# A nanobody against a PDDEXK-like domain

The target is a putative exodeoxyribonuclease 8 PDDEXK-like domain-containing protein, possibly just one domain of it. The site combines a helical patch with neighbouring strands and loops, and the binder is a 122-residue nanobody (VHH). All structures and outcomes here are computed predictions, untested by experiment.

Target sequence: MSATWFKKFLACEAEALAELQGKWEPVMNSTALVVGNWLHSYFESEKAHAKFVDEHPEAISSQGPSKGHLKKDFKIAESMIEALSDDHDFNLLYQGDKEVIVTGEIGGYPWKGKIDCLNLKQGYFVDLKTTADIYKAYWNPETREKEPFVYAYNYPLQMAVYQELIKQQFGVDCKPYIVAVSKQDPPDKQAIDLPEYRLTNAMNQVLESQQHIQDAIKGEADPIQCGHCAYCRSTKKLESVVSADDLLID

Starting nanobody: QVQLVESGGGSVQPGGSLRLSCVVSGYISNIVSVGWFRQVPGKGLEWVSGIDTADSSAYYADSVKGRFTISQDNAKNTVYLQMNSLKPEDTAMYYCAALSIDPDTGSISTYWGKGTQVTVSS

The two are predicted to dock like this:
């Protein structure tokens, strides 16, 4: 189990199970994934970044007046790298072992993660996140409130899992830090911590939800449907009528 | 709080060497990292090197790798930057900075020295 997969199952067990079984392909921005890894490889090492760049020739324009130059999304990635590389606090904070694989057991099941920057001796780790805008408000349909991107993407769960796996593998209680960088021009950046109760609540959610998720994976329980994701919409039938007053547009 | 005082700057010819010192004083128990930065007039600060205060793990910008060595002497609360094979491009004001992390709150604070001038010219 990974934090990424577990978050998929928490969002919609039916969609996540269909994806796991190869029956569903969610819409993905593959360029955004490559851009994120462009940053991670850069701050890992010169050798790691050179290898990553060599493996991704699609980042270079092959035609027109930009031939031989980075495509737009990768020029933005270079701007984000520059914004962090020129940041004094980032250079002082982002020290330790890079891209560390951690493993352990949570709630009786195997888990793994990869830590962007781990400083065991100082007792912290840093996770790099790219986003469109750090201060953009996201609507939470369950609470009917706006929330920051950190909570919208459930990063407390990922940080709580990493903290636990580090503790199991190395015996150290490490504080998580998120360093966010935006795709704006010029890039925005922010070091972010999480209230301890957010990490505790996230771990409790893992412990409470994992058994049903595992039972659904084994075919021993029906997967929970969220009713609103692309997968649930693709399988939905007109079986009931709702009032227009119950349709909320904001 | 935390105070940093740089010394050891000066003028040298290309290919020469200098050793910068950064004496860290005040409440130093929470200092996790000390780094060297440099500034050419009219340009921003450029990170040069950093050291982890717990284990002396050293980090370098590509432009100084193999020429500069960062070290610390915990008995003197001093961080050193040994600069060898100096080039005219290394001419700048050099600053040391320290990052503090509060172990109870996790709050991050950065403290700066006033800088020491390094000039590399014939």
């Amino acid at each position: 189990m990974s934090a990424t997969w577990f978050k998929k199952f928490l969002a919609c067990e039916a969609e996540a199970l269909a994806e796991l079984q190869g029956k569903w392909e969610p819409v993905m921005n593959s360029t955004a994934l490559v851009v994120g890894n462009w940053l991670h490889s850069y701050f890992e090492s010169e050798k790691a970044h050179a290898k990553f760049v060599d493996e991704h020739p699609e980042a270079i324009s092959s035609q027109g007046p930009s031939k031989g130059h980075l495509k737009k999304d990768f020029k933005i990635a270079e701007s984000m790298i520059e914004a962090l590389s020129d940041d004094h606090d980032f250079n002082l904070l982002y020290q330790g072992d890079k891209e560390v694989i951690v493993t352990g057991e949570i709630g009786g099941y195997p888990w793994k993660g990869k830590i962007d920057c781990l400083n065991l001796k100082q007792g912290y780790f840093v996770d790099l996140k790219t986003t469109a805008d750090i201060y953009k408000a996201y609507w939470n349909p369950e609470t009917r409130e706006k929330e920051p991107f950190v909570y919208a993407y459930n990063y407390p769960l990922q940080m709580a899992v990493y903290q636990e796996l580090i503790k199991q593998q190395f015996g150290v209680d490490c504080k998580p830090y998120i360093v966010a960088v935006s795709k704006q021009d010029p890039p925005d950046k922010q070091a972010i911590d999480l209230p301890e109760y957010r990490l505790t609540n996230a771990m409790n959610q893992v412990l409470e939800s994992q058994q049903h998720i595992q039972d659904a994976i084994k075919g021993e329980a029906d997967p929970i449907q969220c009713g609103h994701c692309a997968y649930c919409r693709s399988t939905k039938k007109l079986e009931s009528v709702v009032s227009a007053d119950d349709l909320l547009i904001d | 709080q935390v105070q940093l005082v740089e010394s050891g700057g000066g003028s040298v010819q290309p290919g020469g060497s200098l050793r910068l010192s950064c004496v860290v004083s005040g409440y130093i128990s929470n200092i996790v990292s000390v780094g060297w930065f440099r500034q050419v007039p009219g340009k921003g600060l450029e990170w040069v090197s950093g050291i982890d205060t717990a284990d002396s793990s050293a980090y370098y910008a590509d432009s100084v790798k193999g020429r500069f060595t960062i070290s610390q002497d915990n008995a003197k609360n001093t961080v050193y930057l040994q600069m060898n094979s100096l080039k005219p491009e290394d001419t700048a004001m050099y600053y040391c900075a320290a990052l503090s992390i509060d172990p109870d709150t996790g709050s991050i604070s950065t403290y700066w020295g006033k800088g020491t001038q390094v000039t590399v010219s014939s």

Numbering is sequential along each chain and follows no antibody scheme. The target's helical patch includes His88, Asp89, Asn91, Leu92 and Leu93. Its strands supply Asn119, Tyr124 and Tyr177, and its loops supply Gln95, Lys121 and Gln122. Every swap is in the binder, and each variant is built on the best design so far and compared with it.

## The Leu92 helix and nearby Gln122

The first variant has isoleucine in place of Val32 and phenylalanine in place of Leu99. Val32, in CDR1, rests against target Gln122 and hydrogen-bonds to it through the backbone, while Leu99, in CDR3, lies on target Leu92 and Leu93. The predicted grip on the target is greatly loosened. No reliable binding pose emerges, so the new contacts are unknown. An aromatic ring may fit the target's leucines poorly, but either swap could be responsible.

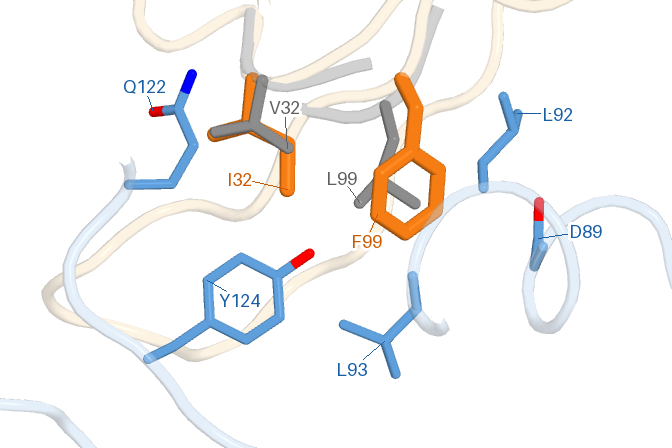
Phenylalanine in place of Leu99 and isoleucine in place of Val32, with old side chains gray, new ones orange, and target Asp89, Leu92, Leu93, Gln122 and Tyr124 blue. Here and below, any dashes link polar atoms that lie close in one sampled model; only those that persist from model to model count as bonds in the text.

Next come serine in place of Ala54 and tyrosine in place of Leu99. Ala54, in CDR2, sits against target Lys121 and Gln122, and Leu99 covers the helix's leucines. Modelled binding worsens sharply, and the nanobody cannot be placed with confidence. This again suggests that a ring is unwelcome at position 99, though the serine may contribute.

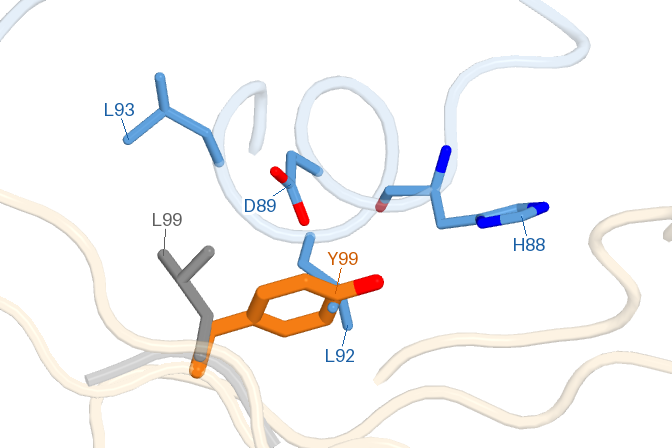
Tyrosine in place of Leu99, overlaid on the earlier design's pose, with target His88, Asp89, Leu92 and Leu93.

Valine in place of Ile31 shortens a CDR1 residue that only grazes target Gln122. The predicted verdict is a gain, and this becomes the best design so far. Valine keeps the branched, nonpolar character with one carbon fewer. It touches Gln122 just as lightly, so the contacts do not explain the improvement.

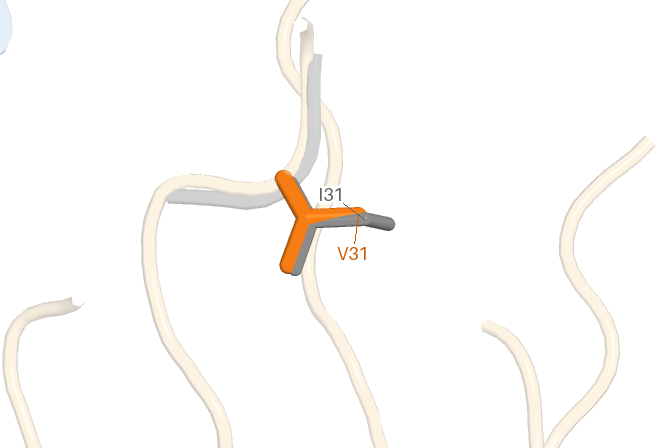
Valine in place of Ile31, with no target residue near enough to draw.

Another variant pairs glutamate in place of Ser33 with phenylalanine in place of Leu99. Ser33, in CDR1, nestles against target Leu92 and hydrogen-bonds to its backbone and to target Gln95; Leu99 meets Leu92 and Leu93. Predicted affinity goes far down, with no dependable pose. Glutamate probably brings too much length and charge for a spot so near the target's backbone, although the phenylalanine is already suspect.

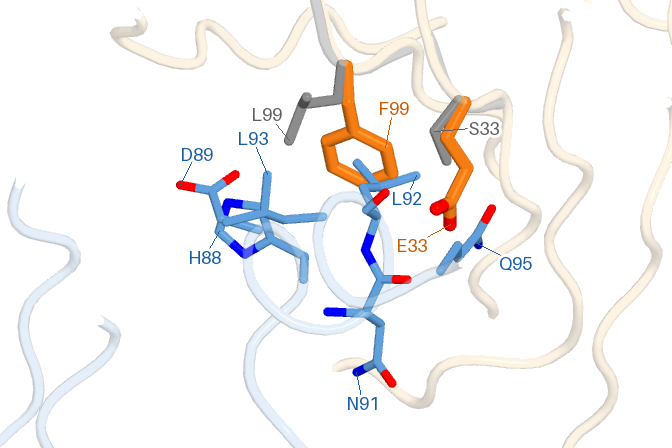
Glutamate in place of Ser33 and phenylalanine in place of Leu99, overlaid on the earlier design's pose, with target residues including Leu92, Leu93 and Gln95.

The binder is next altered by leucine in place of Gly35 and isoleucine in place of Ala97. Both original residues just brush target Leu92. The computed grip is much weaker, and the binding geometry is uncertain. Larger hydrophobic groups can improve packing near a leucine, but these may crowd the interface or the nanobody's own fold.

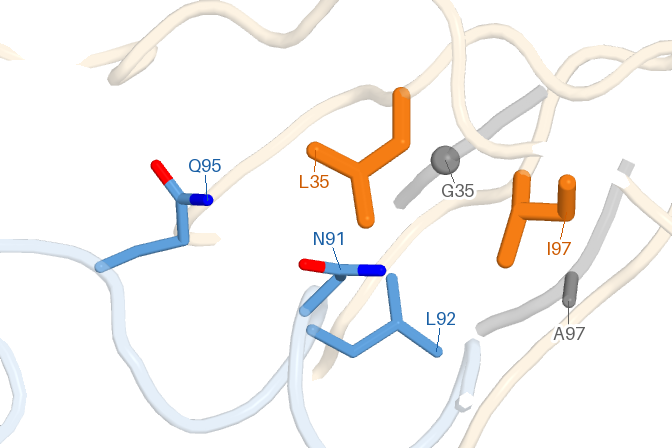
Leucine in place of Gly35 and isoleucine in place of Ala97, with target Asn91, Leu92 and Gln95.

## The Gln122 loop and the Tyr177 strand

Asparagine in place of Val32 comes with proline in place of Ile51. Val32 holds target Gln122 by packing and a backbone hydrogen bond, while Ile51, in CDR2, has only glancing contact with target Gln95. Predicted binding worsens. The pose shifts, with Pro51 settling against Gln95 and Asn32 merely skimming target Gln122 and Tyr124. Binder Asp52 loses its hydrogen bonds to target Asn119 and Gln122, and binder Thr53 loses its bond to Gln122. Proline may distort the backbone just ahead of these residues, though losing the valine could also unsettle them.

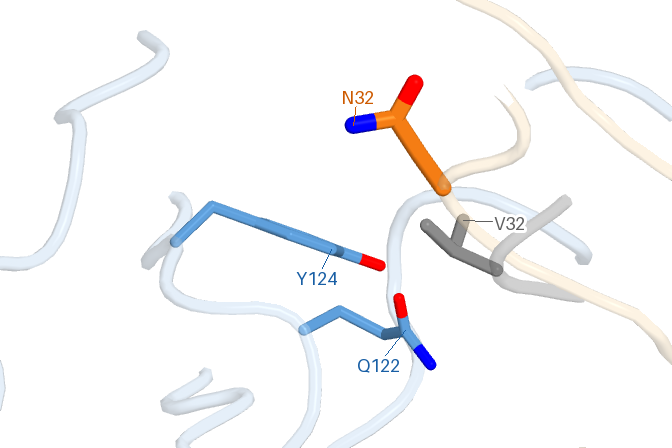
Asparagine in place of Val32, with target Gln122 and Tyr124.

Alanine in place of Thr53 changes a CDR2 residue that hydrogen-bonds to target Gln122. The computed verdict is a large loss, with no trustworthy pose. Because this swap stands alone, the effect belongs to position 53. Alanine has no hydroxyl, so the likely cause is the missing bond to the glutamine's amide, perhaps along with a change in loop shape.

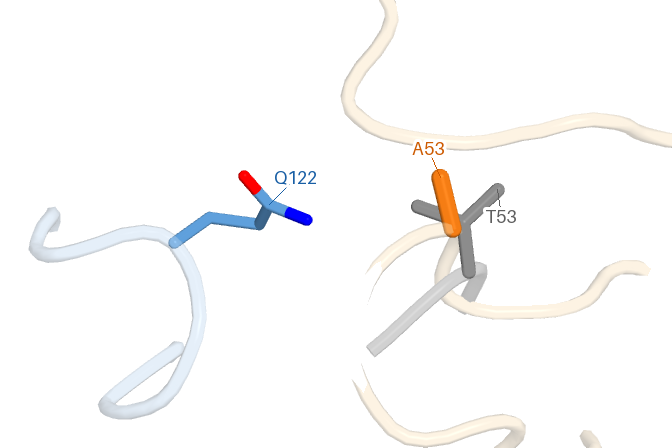
Alanine in place of Thr53, with target Gln122.

In CDR3, a variant carries serine in place of Asp104 and leucine in place of Ile108. Asp104 has no lasting contact with the target, whereas Ile108 lies against target Leu93 and Tyr177. Predicted affinity goes up, and both swaps join Val31 in the best design so far. Ser104 also stays clear of steady contact, and Leu108 keeps the same partners. Leucine's different branching may suit this hydrophobic surface, or removing a negative charge may help the loop; the effects cannot be separated.

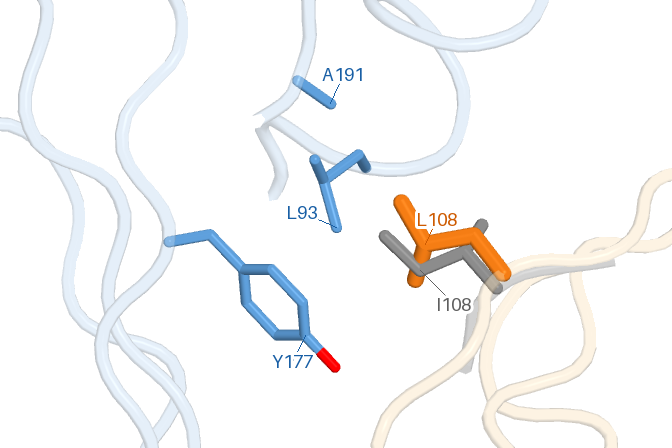
Leucine in place of Ile108, with target Leu93, Tyr177 and Ala191.

CDR2 is then altered by isoleucine in place of Asp52 and aspartate in place of Ala54. Asp52 hydrogen-bonds to target Asn119 and Gln122, and Ala54 leans on target Lys121 and Gln122. The modelled grip loosens greatly. Ile52 touches Asn119 without a hydrogen bond, and Asp54 hardly reaches Lys121 despite their opposite charges.

Hydrogen bonds also vanish from binder Val32 to target Gln122, binder Ser33 to target Gln95, and binder Gly106 to target Tyr177. New packing of binder Tyr59 on target Gly96 and binder Asp62 on target Glu46 does not compensate. Plausibly, a nonpolar side chain among the target's amides disrupts a wider polar network, though Asp54 may share the blame.

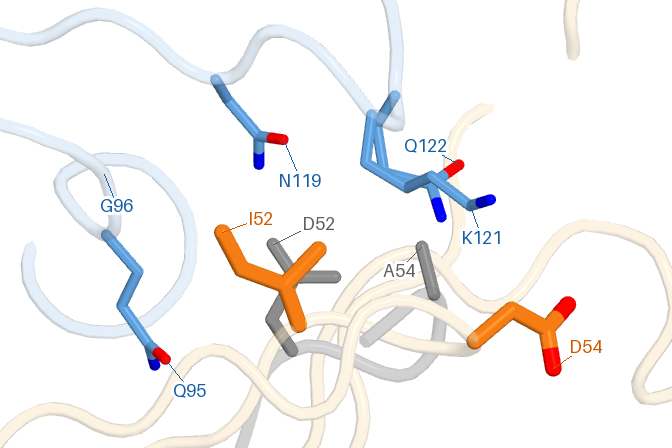
Isoleucine in place of Asp52 and aspartate in place of Ala54, with target Gln95, Gly96, Asn119, Lys121 and Gln122.

Serine in place of Asn30 is paired with valine in place of Ala54. Asn30 makes no consistent target contact, while Ala54 abuts target Lys121 and Gln122. Binding is predicted to worsen markedly. Ser30 still has no steady partner and Val54 keeps alanine's partners, but binder Ser33 loses its hydrogen bond to target Gln95. Valine's bulk may nudge the loops out of position, although the contacts explain little of so large a drop.

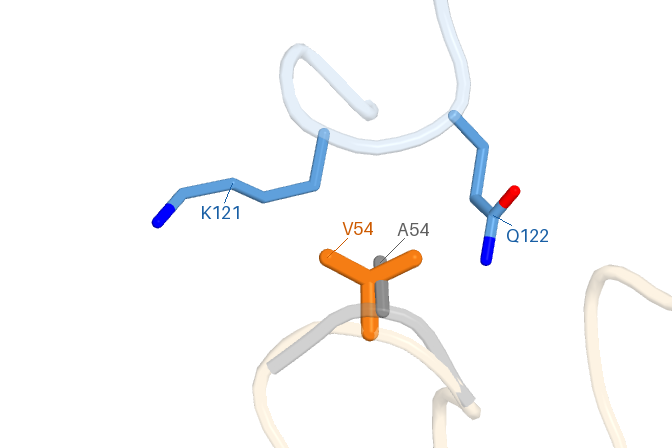
Valine in place of Ala54, with target Lys121 and Gln122.

## Gln95 and the surrounding face

The next variant has alanine in place of Gly50 and histidine in place of Tyr59, both in CDR2. Gly50 lightly touches target Gln95, while Tyr59 rests on Gln95 and hydrogen-bonds to the backbone of target Gly96. The predicted verdict is a gain, and both swaps enter the best design so far.

Ala50 brushes target Asn91 and Leu92, and His59 only grazes Gln95, giving up the Gly96 bond. Elsewhere, Gln95 gains a backbone hydrogen bond with binder Val32 and packing from binder Asp52. The smaller ring may let Gln95 settle between CDR1 and CDR2, or alanine may steady the backbone. Neither swap can be credited alone.

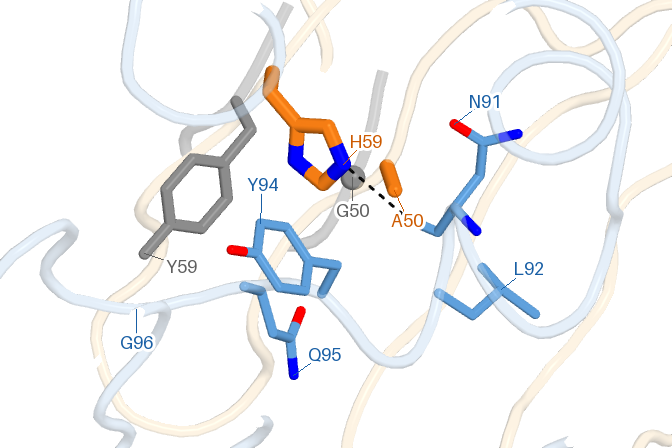
Histidine in place of Tyr59 and alanine in place of Gly50, with target Asn91, Leu92, Tyr94, Gln95 and Gly96.

Leucine in place of Val31 is combined with tyrosine in place of Ala54. Val31 skims target Gln122, and Ala54 fits against target Lys121 and Gln122. Predicted affinity falls steeply, and no convincing pose is found. Tyrosine is probably too large for alanine's spot, in keeping with the other variants at position 54, but the leucine's part is unknown.

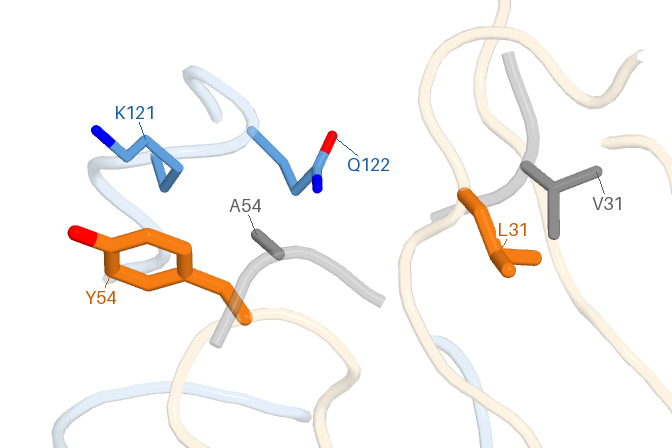
Tyrosine in place of Ala54 and leucine in place of Val31, with target Lys121 and Gln122.

The binder is next altered by asparagine in place of Gly35 and valine in place of Gly106. Gly35 is in faint contact with target Leu92, and Gly106, in CDR3, makes a backbone hydrogen bond to target Tyr177. The expected grip is far looser, and the nanobody's placement is unresolved. Valine may resist a backbone shape that glycine allows at 106, while asparagine, like leucine earlier, may lack room at 35.

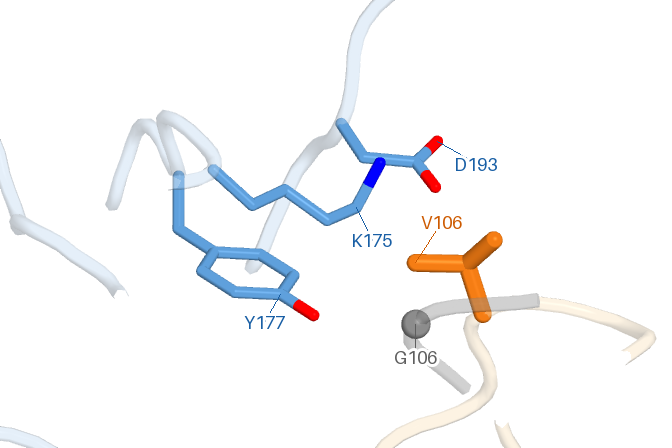
Valine in place of Gly106, with target Lys175, Tyr177 and Asp193.

Phenylalanine in place of Ser33 comes with threonine in place of Ala54. Ser33 sits on target Leu92, bonding to its backbone and to target Gln95, while Ala54 contacts target Lys121 and Gln122. Modelled binding worsens severely, leaving no credible pose. Phenylalanine cannot replace serine's hydroxyl, and both swaps add bulk at close contacts, so either could account for the loss.

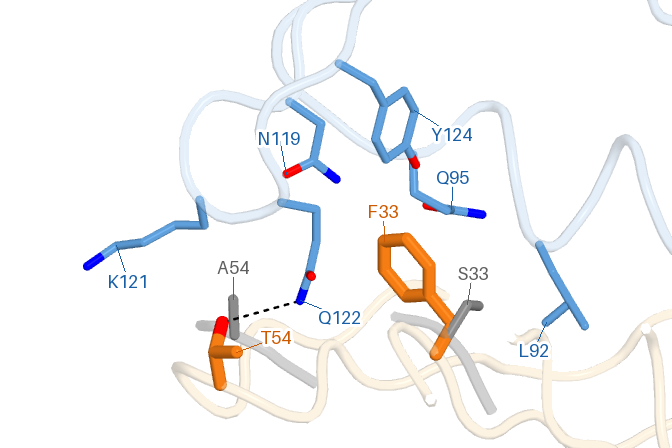
Phenylalanine in place of Ser33 and threonine in place of Ala54, with target residues including Leu92, Gln95, Lys121 and Gln122.

## The whole interface

The best design overall has valine in place of Ile31, alanine in place of Gly50, histidine in place of Tyr59, serine in place of Asp104 and leucine in place of Ile108. It is predicted to bind far better than the starting nanobody, and its interface is modelled with confidence.

Final nanobody: QVQLVESGGGSVQPGGSLRLSCVVSGYISNVVSVGWFRQVPGKGLEWVSAIDTADSSAHYADSVKGRFTISQDNAKNTVYLQMNSLKPEDTAMYYCAALSIDPSTGSLSTYWGKGTQVTVSS

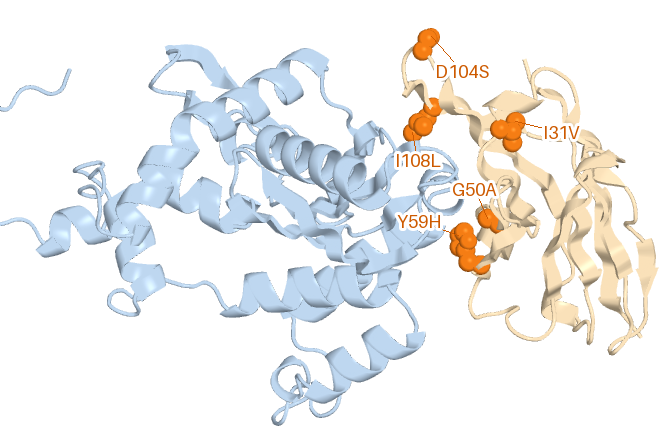
The final complex, with the target pale blue, the binder pale orange and side chains that differ from the start as orange spheres.

The predictions favor aliphatic side chains over the target's hydrophobic patch: binder Leu99 on target Leu92 and Leu93, binder Leu108 on target Leu93 and Tyr177, and binder Ile101 on target Tyr124. The binder's framework residues Phe37, Leu45, Trp47 and Trp112 cover the helix around target His88 and Asn91, and binder Thr110 bonds to target Asp89. Ile101, Thr110 and these framework residues are never varied, so their roles rest on the modelled structure alone.

Around target Gln95, Asn119 and Gln122, the predictions favor short hydrogen-bonding side chains, namely binder Ser33, Asp52 and Thr53, supported by Val32 and its backbone bonds. The evidence is most direct for Thr53. At the binder's rim, valine is preferred to isoleucine at 31, and Ala50 with His59 is preferred to the original pair.

The swaps to avoid in the binder appear to be aromatic rings at 99, anything larger than alanine at 54, proline at 51, loss of the polar groups at 52 and 53, and added bulk at 33, 35, 97 or 106. Apart from Thr53, these warnings come from paired swaps and remain inferences. Overall, the predictions favor modest changes of shape that preserve the hydrophobic packing and the hydrogen bonds around target Gln122.